A minibinder against a bacterial XRE family transcriptional regulator

The starting design was a 64-residue helical minibinder that lay against a bacterial XRE family transcriptional regulator, touching it with three helices and the loops between them.

Target sequence: MAAKADKPLRKVLAENLRRYRANRGLSQESLADEAGLHRTFVGAVERSERNISLDNIEKLAGALKVSPYELLRPKADPLIVRPTPG

Starting binder sequence: QSEDEEDEKALLEGVIDEALLWRGFYEAPESDKPYFREAIRRNRENRARIRAARAARRARRAQQ

The end of the binder's first helix and the following loop made backbone hydrogen bonds to target Leu9, Arg10 and Asn51. The second helix lay across target Ile52, Leu54 and Ile57 and formed a salt bridge with Glu58. The next loop and the third helix covered target Tyr69, Leu72 and Pro74, with that helix extending to target Asp6 and Leu9. All structures and binding effects described here were computed, not measured.

Edits refer to binder positions. Each mutant was built from, and compared with, the best design up to that point, called the reference.

1. The first mutant, D17E/G24A, lengthened binder Asp17, a loop residue hydrogen-bonded to target Asn51, and added a methyl group to binder Gly24, which only grazed target Tyr69 and Leu72 from the second helix. On this prediction, the pair would make binding much weaker. No reliable bound arrangement emerged, so there were no new contacts to inspect, and this mutant alone could not distinguish the edits. The starting design remained the reference.

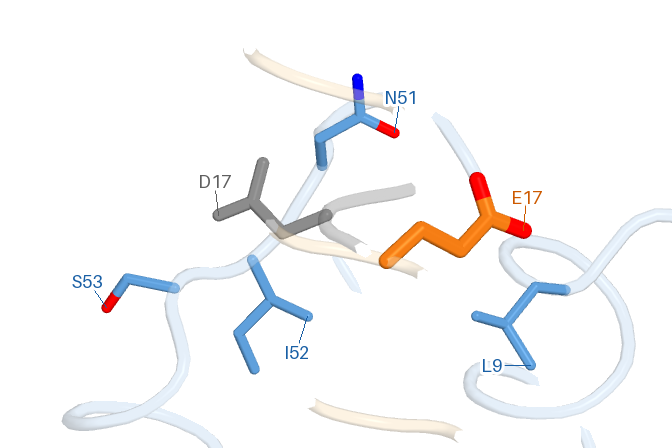
The D17E edit, with the old side chain in gray, the new one in orange, and target Leu9, Asn51, Ile52 and Ser53 in blue. Dashes in these pictures mark polar contacts in a single prediction; the text goes by what most predictions agree on, which may be fewer bonds.

2. L12E/E13Y/D32K altered the first and third helices. Binder Leu12 had made a backbone hydrogen bond to target Arg10, while binder Glu13 had rested on target Pro8 and bonded backbone to backbone with Leu9 and Arg10. Binder Asp32 had hydrogen-bonded to target Tyr69 and lain against it and Pro74. With these edits installed, the design was predicted to prove a far inferior binder, and it was discarded. It could not be placed on the target with confidence. Lysine cannot accept a hydrogen bond from tyrosine as aspartate can, but the other edits could equally have been responsible.

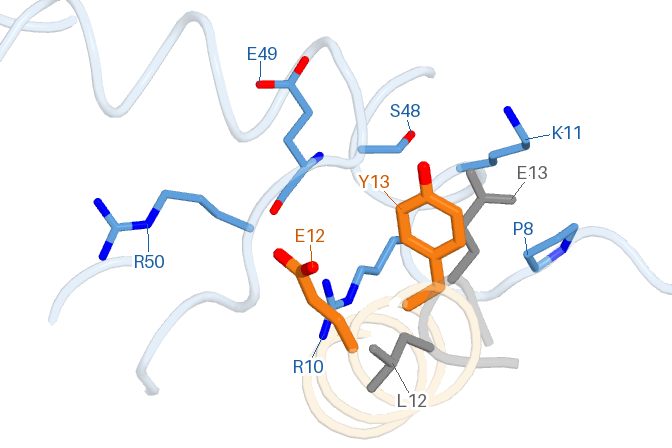
E13Y and L12E, overlaid on the reference pose, with target Pro8, Arg10, Lys11, Ser48, Glu49 and Arg50.

3. G24A was next made alone, at the glycine that had scarcely reached target Tyr69 and Leu72. In the case of G24A, predicted binding improved, and the mutant became the reference. Binder Ala24 packed against both target residues, and binder Ile16 gained contact with target Leu72. The methyl group probably filled a small hydrophobic gap, and alanine may also have steadied the helix. By comparison, D17E appeared to be the damaging edit in the first mutant, perhaps because glutamate was too long to preserve the bonding to target Asn51.

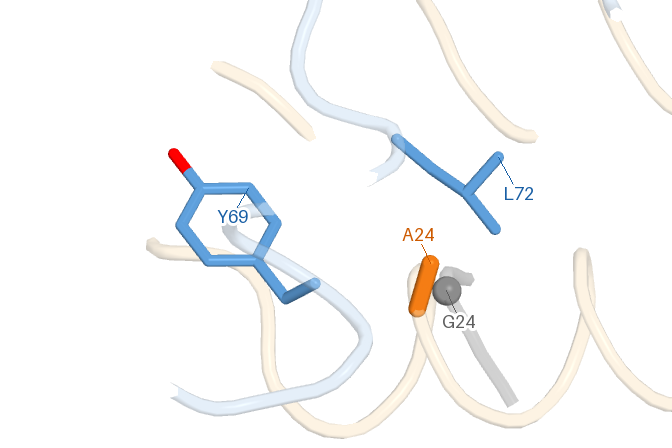
G24A beside target Tyr69 and Leu72.

4. R23K/A24G/E27D shortened three residues of the second helix. Binder Arg23 had lain against target Leu54, Glu58 and Pro68, forming the salt bridge with Glu58. Binder Ala24 had contacted target Tyr69 and Leu72, and binder Glu27 had hydrogen-bonded to the backbone of that tyrosine. In silico, the mutant's affinity declined sharply relative to the reference, which was retained. No dependable complex was obtained. Since the charges were conserved and the starting design had accommodated Gly24, lost reach at position 23 or 27 may have contributed.

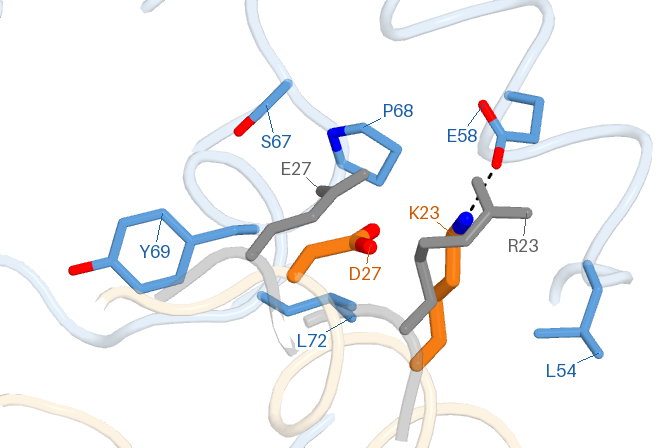
R23K and E27D with target Leu54, Glu58, Ser67, Pro68, Tyr69 and Leu72.

5. E13W/L20Y/A39F introduced an aromatic residue into each helix. Binder Glu13 had bonded to the backbone of target Leu9 and Arg10, binder Leu20 had sat on target Ile52, Ser53, Leu54 and Ile57, and binder Ala39 had brushed target Leu9. The upshot was a mutant predicted to bind the target far worse, and it was set aside. Its position on the target was uncertain. Crowding by the large rings was plausible, particularly at the already packed position 20, though no edit could be singled out.

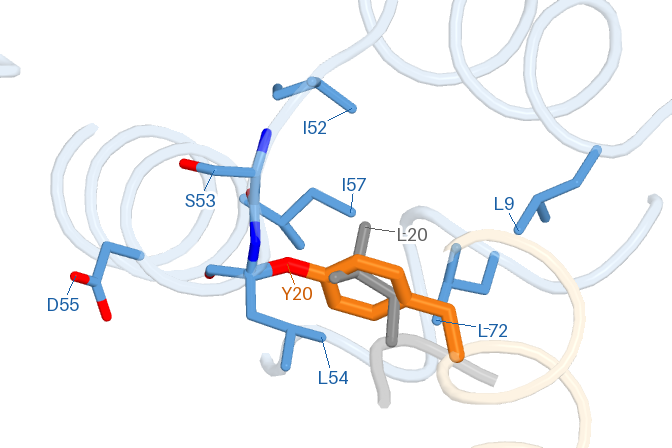
L20Y among target Leu9, Ile52, Ser53, Leu54, Asp55, Ile57 and Leu72.

6. Y35E replaced binder Tyr35, a third-helix residue that had leaned on target Pro74. By this prediction, the edit would weaken binding greatly, so the reference stood. The mutant adopted no well-defined binding mode. Aromatic rings pack favorably against proline, and a charged, flexible glutamate probably could not supply an equivalent surface.

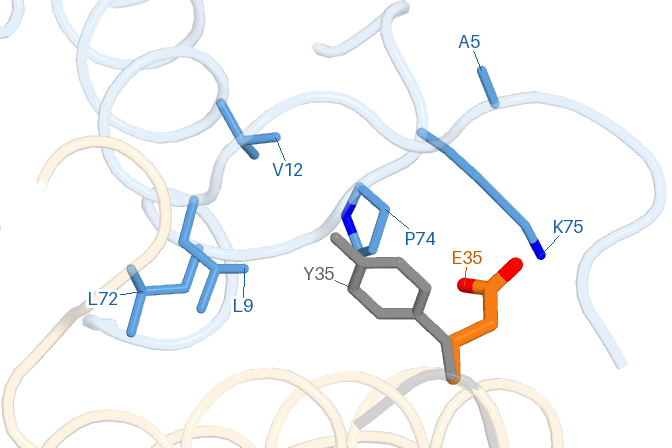
Y35E with target Ala5, Leu9, Val12, Leu72, Pro74 and Lys75.

7. R23K/A39N changed binder Arg23, which had paired with target Glu58 while touching Leu54 and Pro68, and binder Ala39, at the fringe of target Leu9. Carrying both edits, the design was expected to be a much poorer binder and was not kept. No convincing complex formed in the model. R23K had now appeared in two heavily penalized mutants, suggesting that lysine could not replace arginine's broad guanidinium group, although it had other edits alongside it both times.

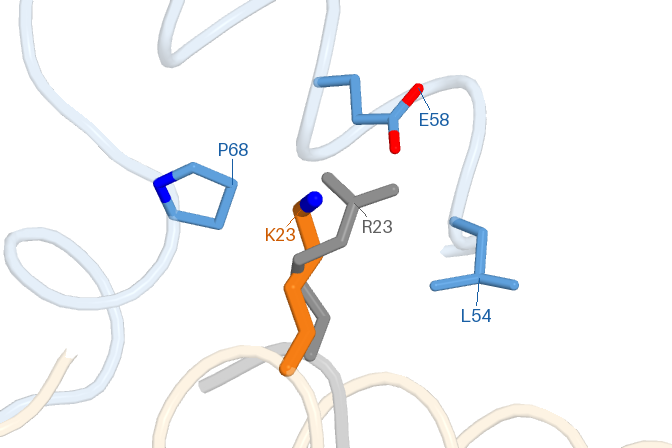
R23K near target Leu54, Glu58 and Pro68.

8. L12R placed a positive charge at binder Leu12, whose backbone had hydrogen-bonded to target Arg10. As for this edit, computed binding was essentially unaffected, and the reference was unchanged. Binder Arg12 kept the same bond. A main-chain contact evidently did not require leucine, and the added charge near a target arginine carried no apparent net cost.

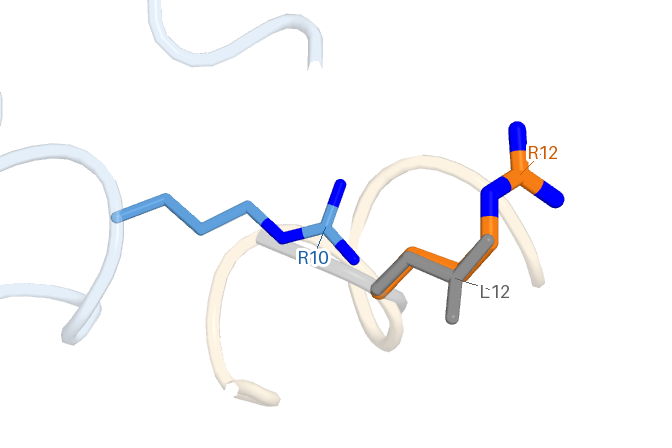
L12R next to target Arg10.

9. F36V put a smaller, branched side chain in place of binder Phe36, which had packed against target Tyr69 and Leu72 from the third helix. In silico, affinity fell far below that of the reference, and the edit was dropped. The binder could no longer be positioned reliably. Hydrophobicity alone seemed insufficient here: valine probably could not span the surface covered by the ring, and it is also less favorable in a helix.

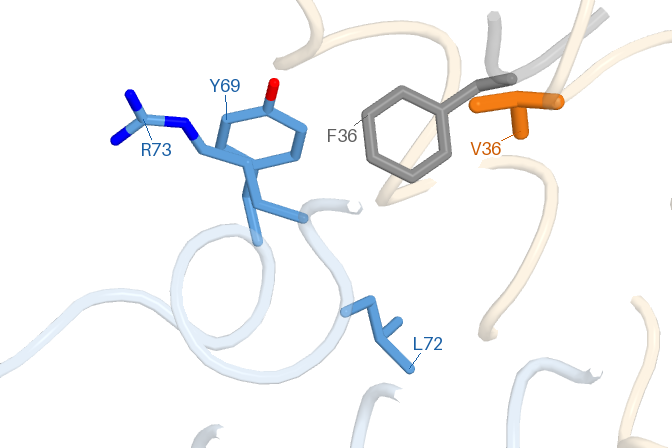
F36V with target Tyr69, Leu72 and Arg73.

10. L12M exchanged binder Leu12, with its backbone bond to target Arg10, for an unbranched hydrophobic residue. The result was a mutant modelled to bind the target much worse, leaving the reference in place. Binder Met12 kept the bond, but binder Val15 lost its own backbone bond to target Arg10, and binder Ile16 lost contact with target Leu72. The adjoining loop may have shifted, although the contacts did not explain why methionine would disturb it when arginine had not.

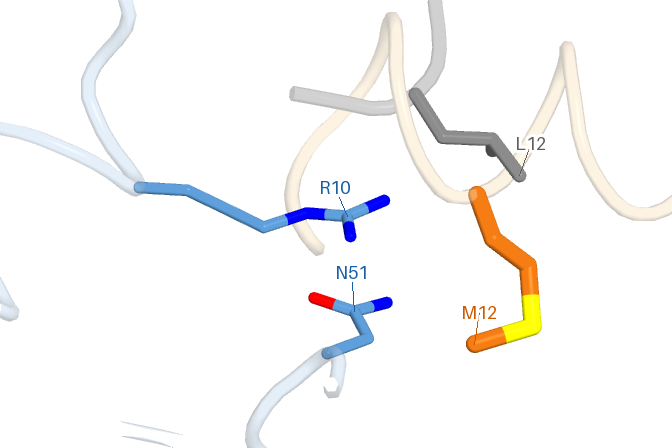
L12M with target Arg10 and Asn51.

11. S31K altered binder Ser31, a third-helix residue with no persistent target contact. On this prediction, the edit would make binding little different, and it was not carried forward. Binder Lys31 likewise found no steady partner, presumably because it faced solvent, where extra length and charge are easily accommodated.

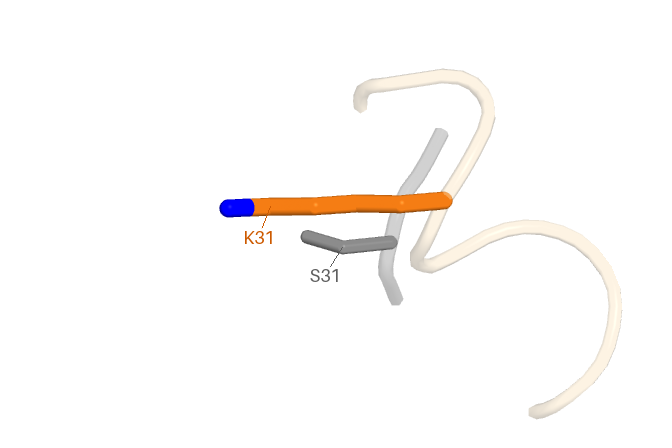
S31K, with no target residue near enough to be drawn.

12. R42V removed binder Arg42, which had formed a salt bridge from the third helix to target Asp6. With valine installed, the design was predicted to be a roughly equivalent binder, and the reference stayed as it was. Binder Val42 only skimmed target Ala5. The lost salt bridge had apparently contributed little, as is common for ion pairs that compete with surrounding water.

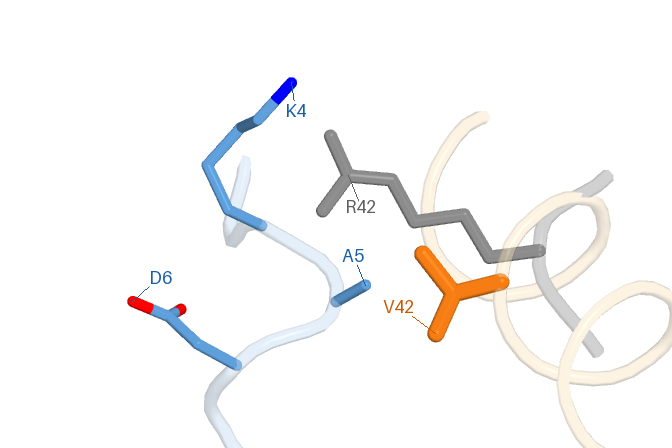
R42V near target Lys4, Ala5 and Asp6.

13. E8D/V15T/L20V combined three modest changes. Binder Glu8 had made no lasting target contact, binder Val15 had bonded through its backbone to target Arg10, and binder Leu20 had covered target Ile52, Ser53, Leu54 and Ile57. For this combination, predicted binding improved, and all three edits entered the reference. Binder Asp8 remained clear of the target, while binder Thr15 kept the backbone bond and added a hydrogen bond to target Arg10. Binder Val20 touched the same residues as leucine had. The new hydroxyl, a better fit of valine, or both might have accounted for the gain.

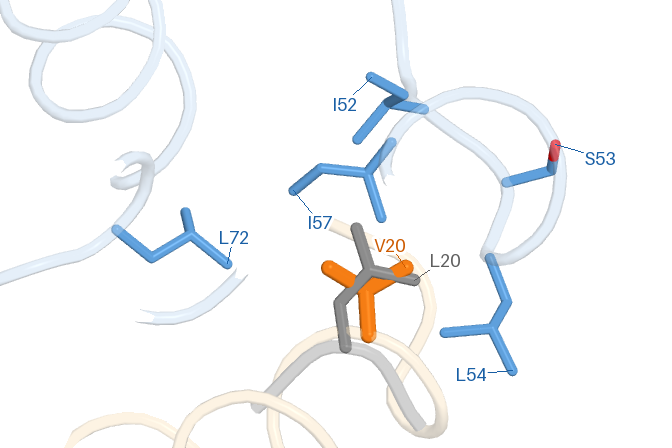
L20V against target Ile52, Ser53, Leu54, Ile57 and Leu72.

14. V20L restored leucine in place of binder Val20, which had rested on target Ile52, Ser53, Leu54 and Ile57. In silico, the mutant's affinity declined steeply relative to the reference, so valine was retained. Leucine reached the same target residues, but binder Thr15 lost its added hydrogen bond to target Arg10, and binder Asp17 lost a hydrogen bond to target Asn51. Leucine had been accommodated in earlier references, but in this background its bulk may have held the neighboring loop away from its best bonding geometry.

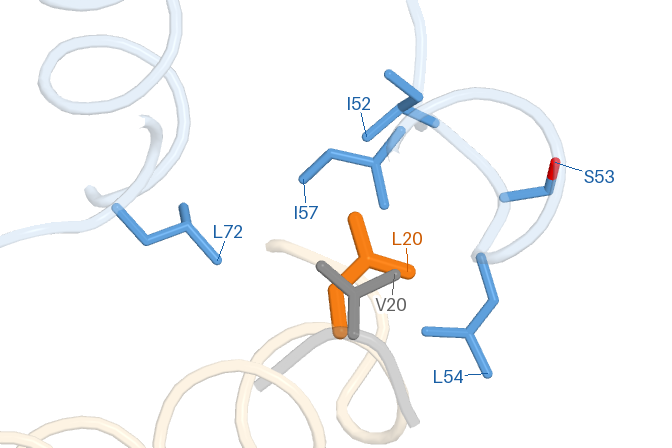
V20L against target Ile52, Ser53, Leu54, Ile57 and Leu72.

15. E5D/A39S shortened binder Glu5, which had no steady target contact in the first helix, and added a hydroxyl to binder Ala39, which had lightly touched target Leu9. The upshot was a mutant predicted to bind the target better, and it became the reference. Binder Asp5 still lacked a partner and binder Ser39 still only grazed target Leu9, but binder Ala19 now packed against target Leu54. A small adjustment in how the binder sat was possible, though contacts at the edited sites did not explain the gain or assign it to either edit.

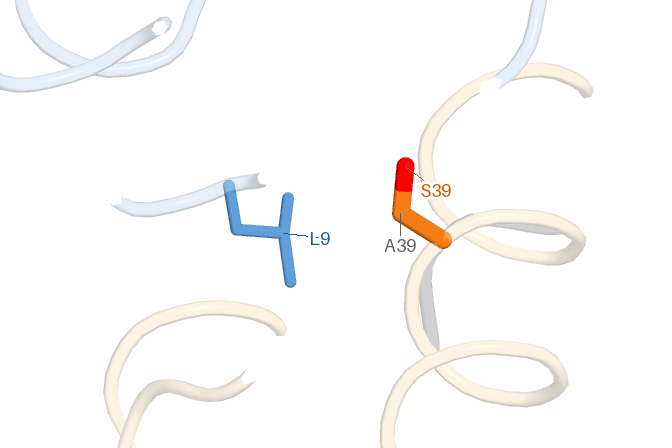
A39S beside target Leu9.

16. F36R substituted a long, charged side chain for binder Phe36, whose ring had lain on target Tyr69 and Leu72. According to the prediction, this would make binding far weaker, and phenylalanine was kept. The model offered no trustworthy placement of the mutant. Together with F36V, this suggested that the site required both bulk and a nonpolar face, with arginine offering mainly the former and valine only the latter.

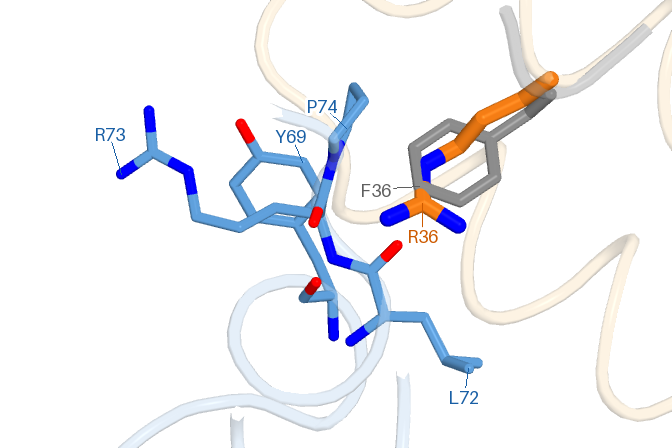
F36R, overlaid on the reference pose, with target Tyr69, Leu72, Arg73 and Pro74.

17. E13L/I16V/F36P changed binder Glu13, bonded to the backbone of target Leu9 and Arg10; binder Ile16, packed against target Leu9 and Leu13; and binder Phe36, seated on target Tyr69 and Leu72. With these edits in place, the design was expected to prove a greatly inferior binder, and the reference held. Its bound arrangement was unresolved. Proline removed a ring that already appeared important and probably distorted the third helix, but the other edits may have added to the loss.

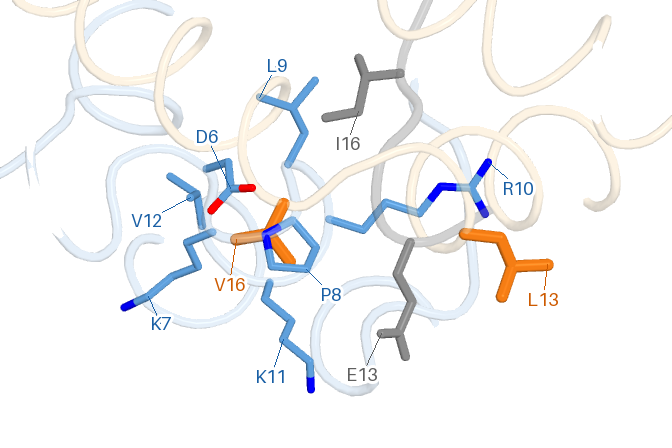
E13L and I16V, overlaid on the reference pose, with target residues Asp6 through Val12.

The best design overall was mutant 15, which carried E5D/E8D/V15T/L20V/G24A/A39S relative to the start. It was predicted to bind far better than the starting design, and its interface was modelled with confidence.

Final binder sequence: QSEDDEDDKALLEGTIDEAVLWRAFYEAPESDKPYFRESIRRNRENRARIRAARAARRARRAQQ

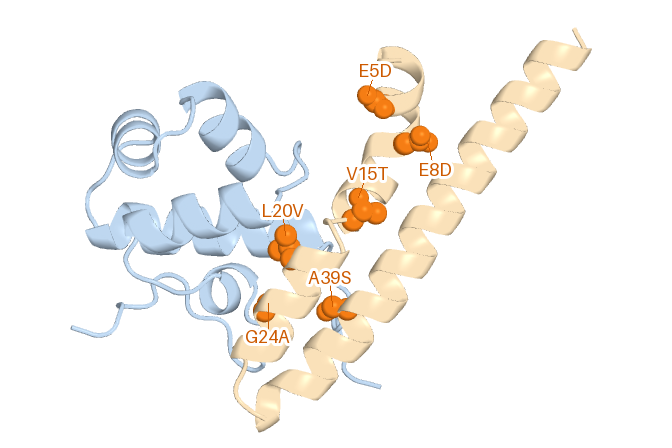
The whole final complex, with the target in pale blue, the binder in pale orange, and side chains that differ from the start as orange spheres.

Taken together, the predictions favored compact nonpolar side chains on the binder's second helix and aromatic ones on its third. Binder Val20 suited the target patch around Ile52, Leu54 and Ile57, while binder Ala24 fitted against target Leu72. The rings of binder Tyr35 and Phe36 covered target Pro74 and the Tyr69/Leu72 surface, respectively. In the binder's first loop, the predictions favored short polar residues, with Asp17 bonding to target Asn51 and, less certainly, Thr15 to target Arg10. Keeping binder Arg23 opposite target Glu58 and a small residue at binder position 39 also appeared preferable, though that evidence came only from combined edits.

The predictions tolerated lysine at binder position 31, valine at 42 and arginine at 12. They argued against removing either aromatic ring, enlarging Val20, lengthening Asp17 or placing methionine at position 12. Even chemically conservative edits near the binder's first loop could be costly, so the favored side chains were those that fitted their own sites while leaving that loop's hydrogen bonds to the target intact.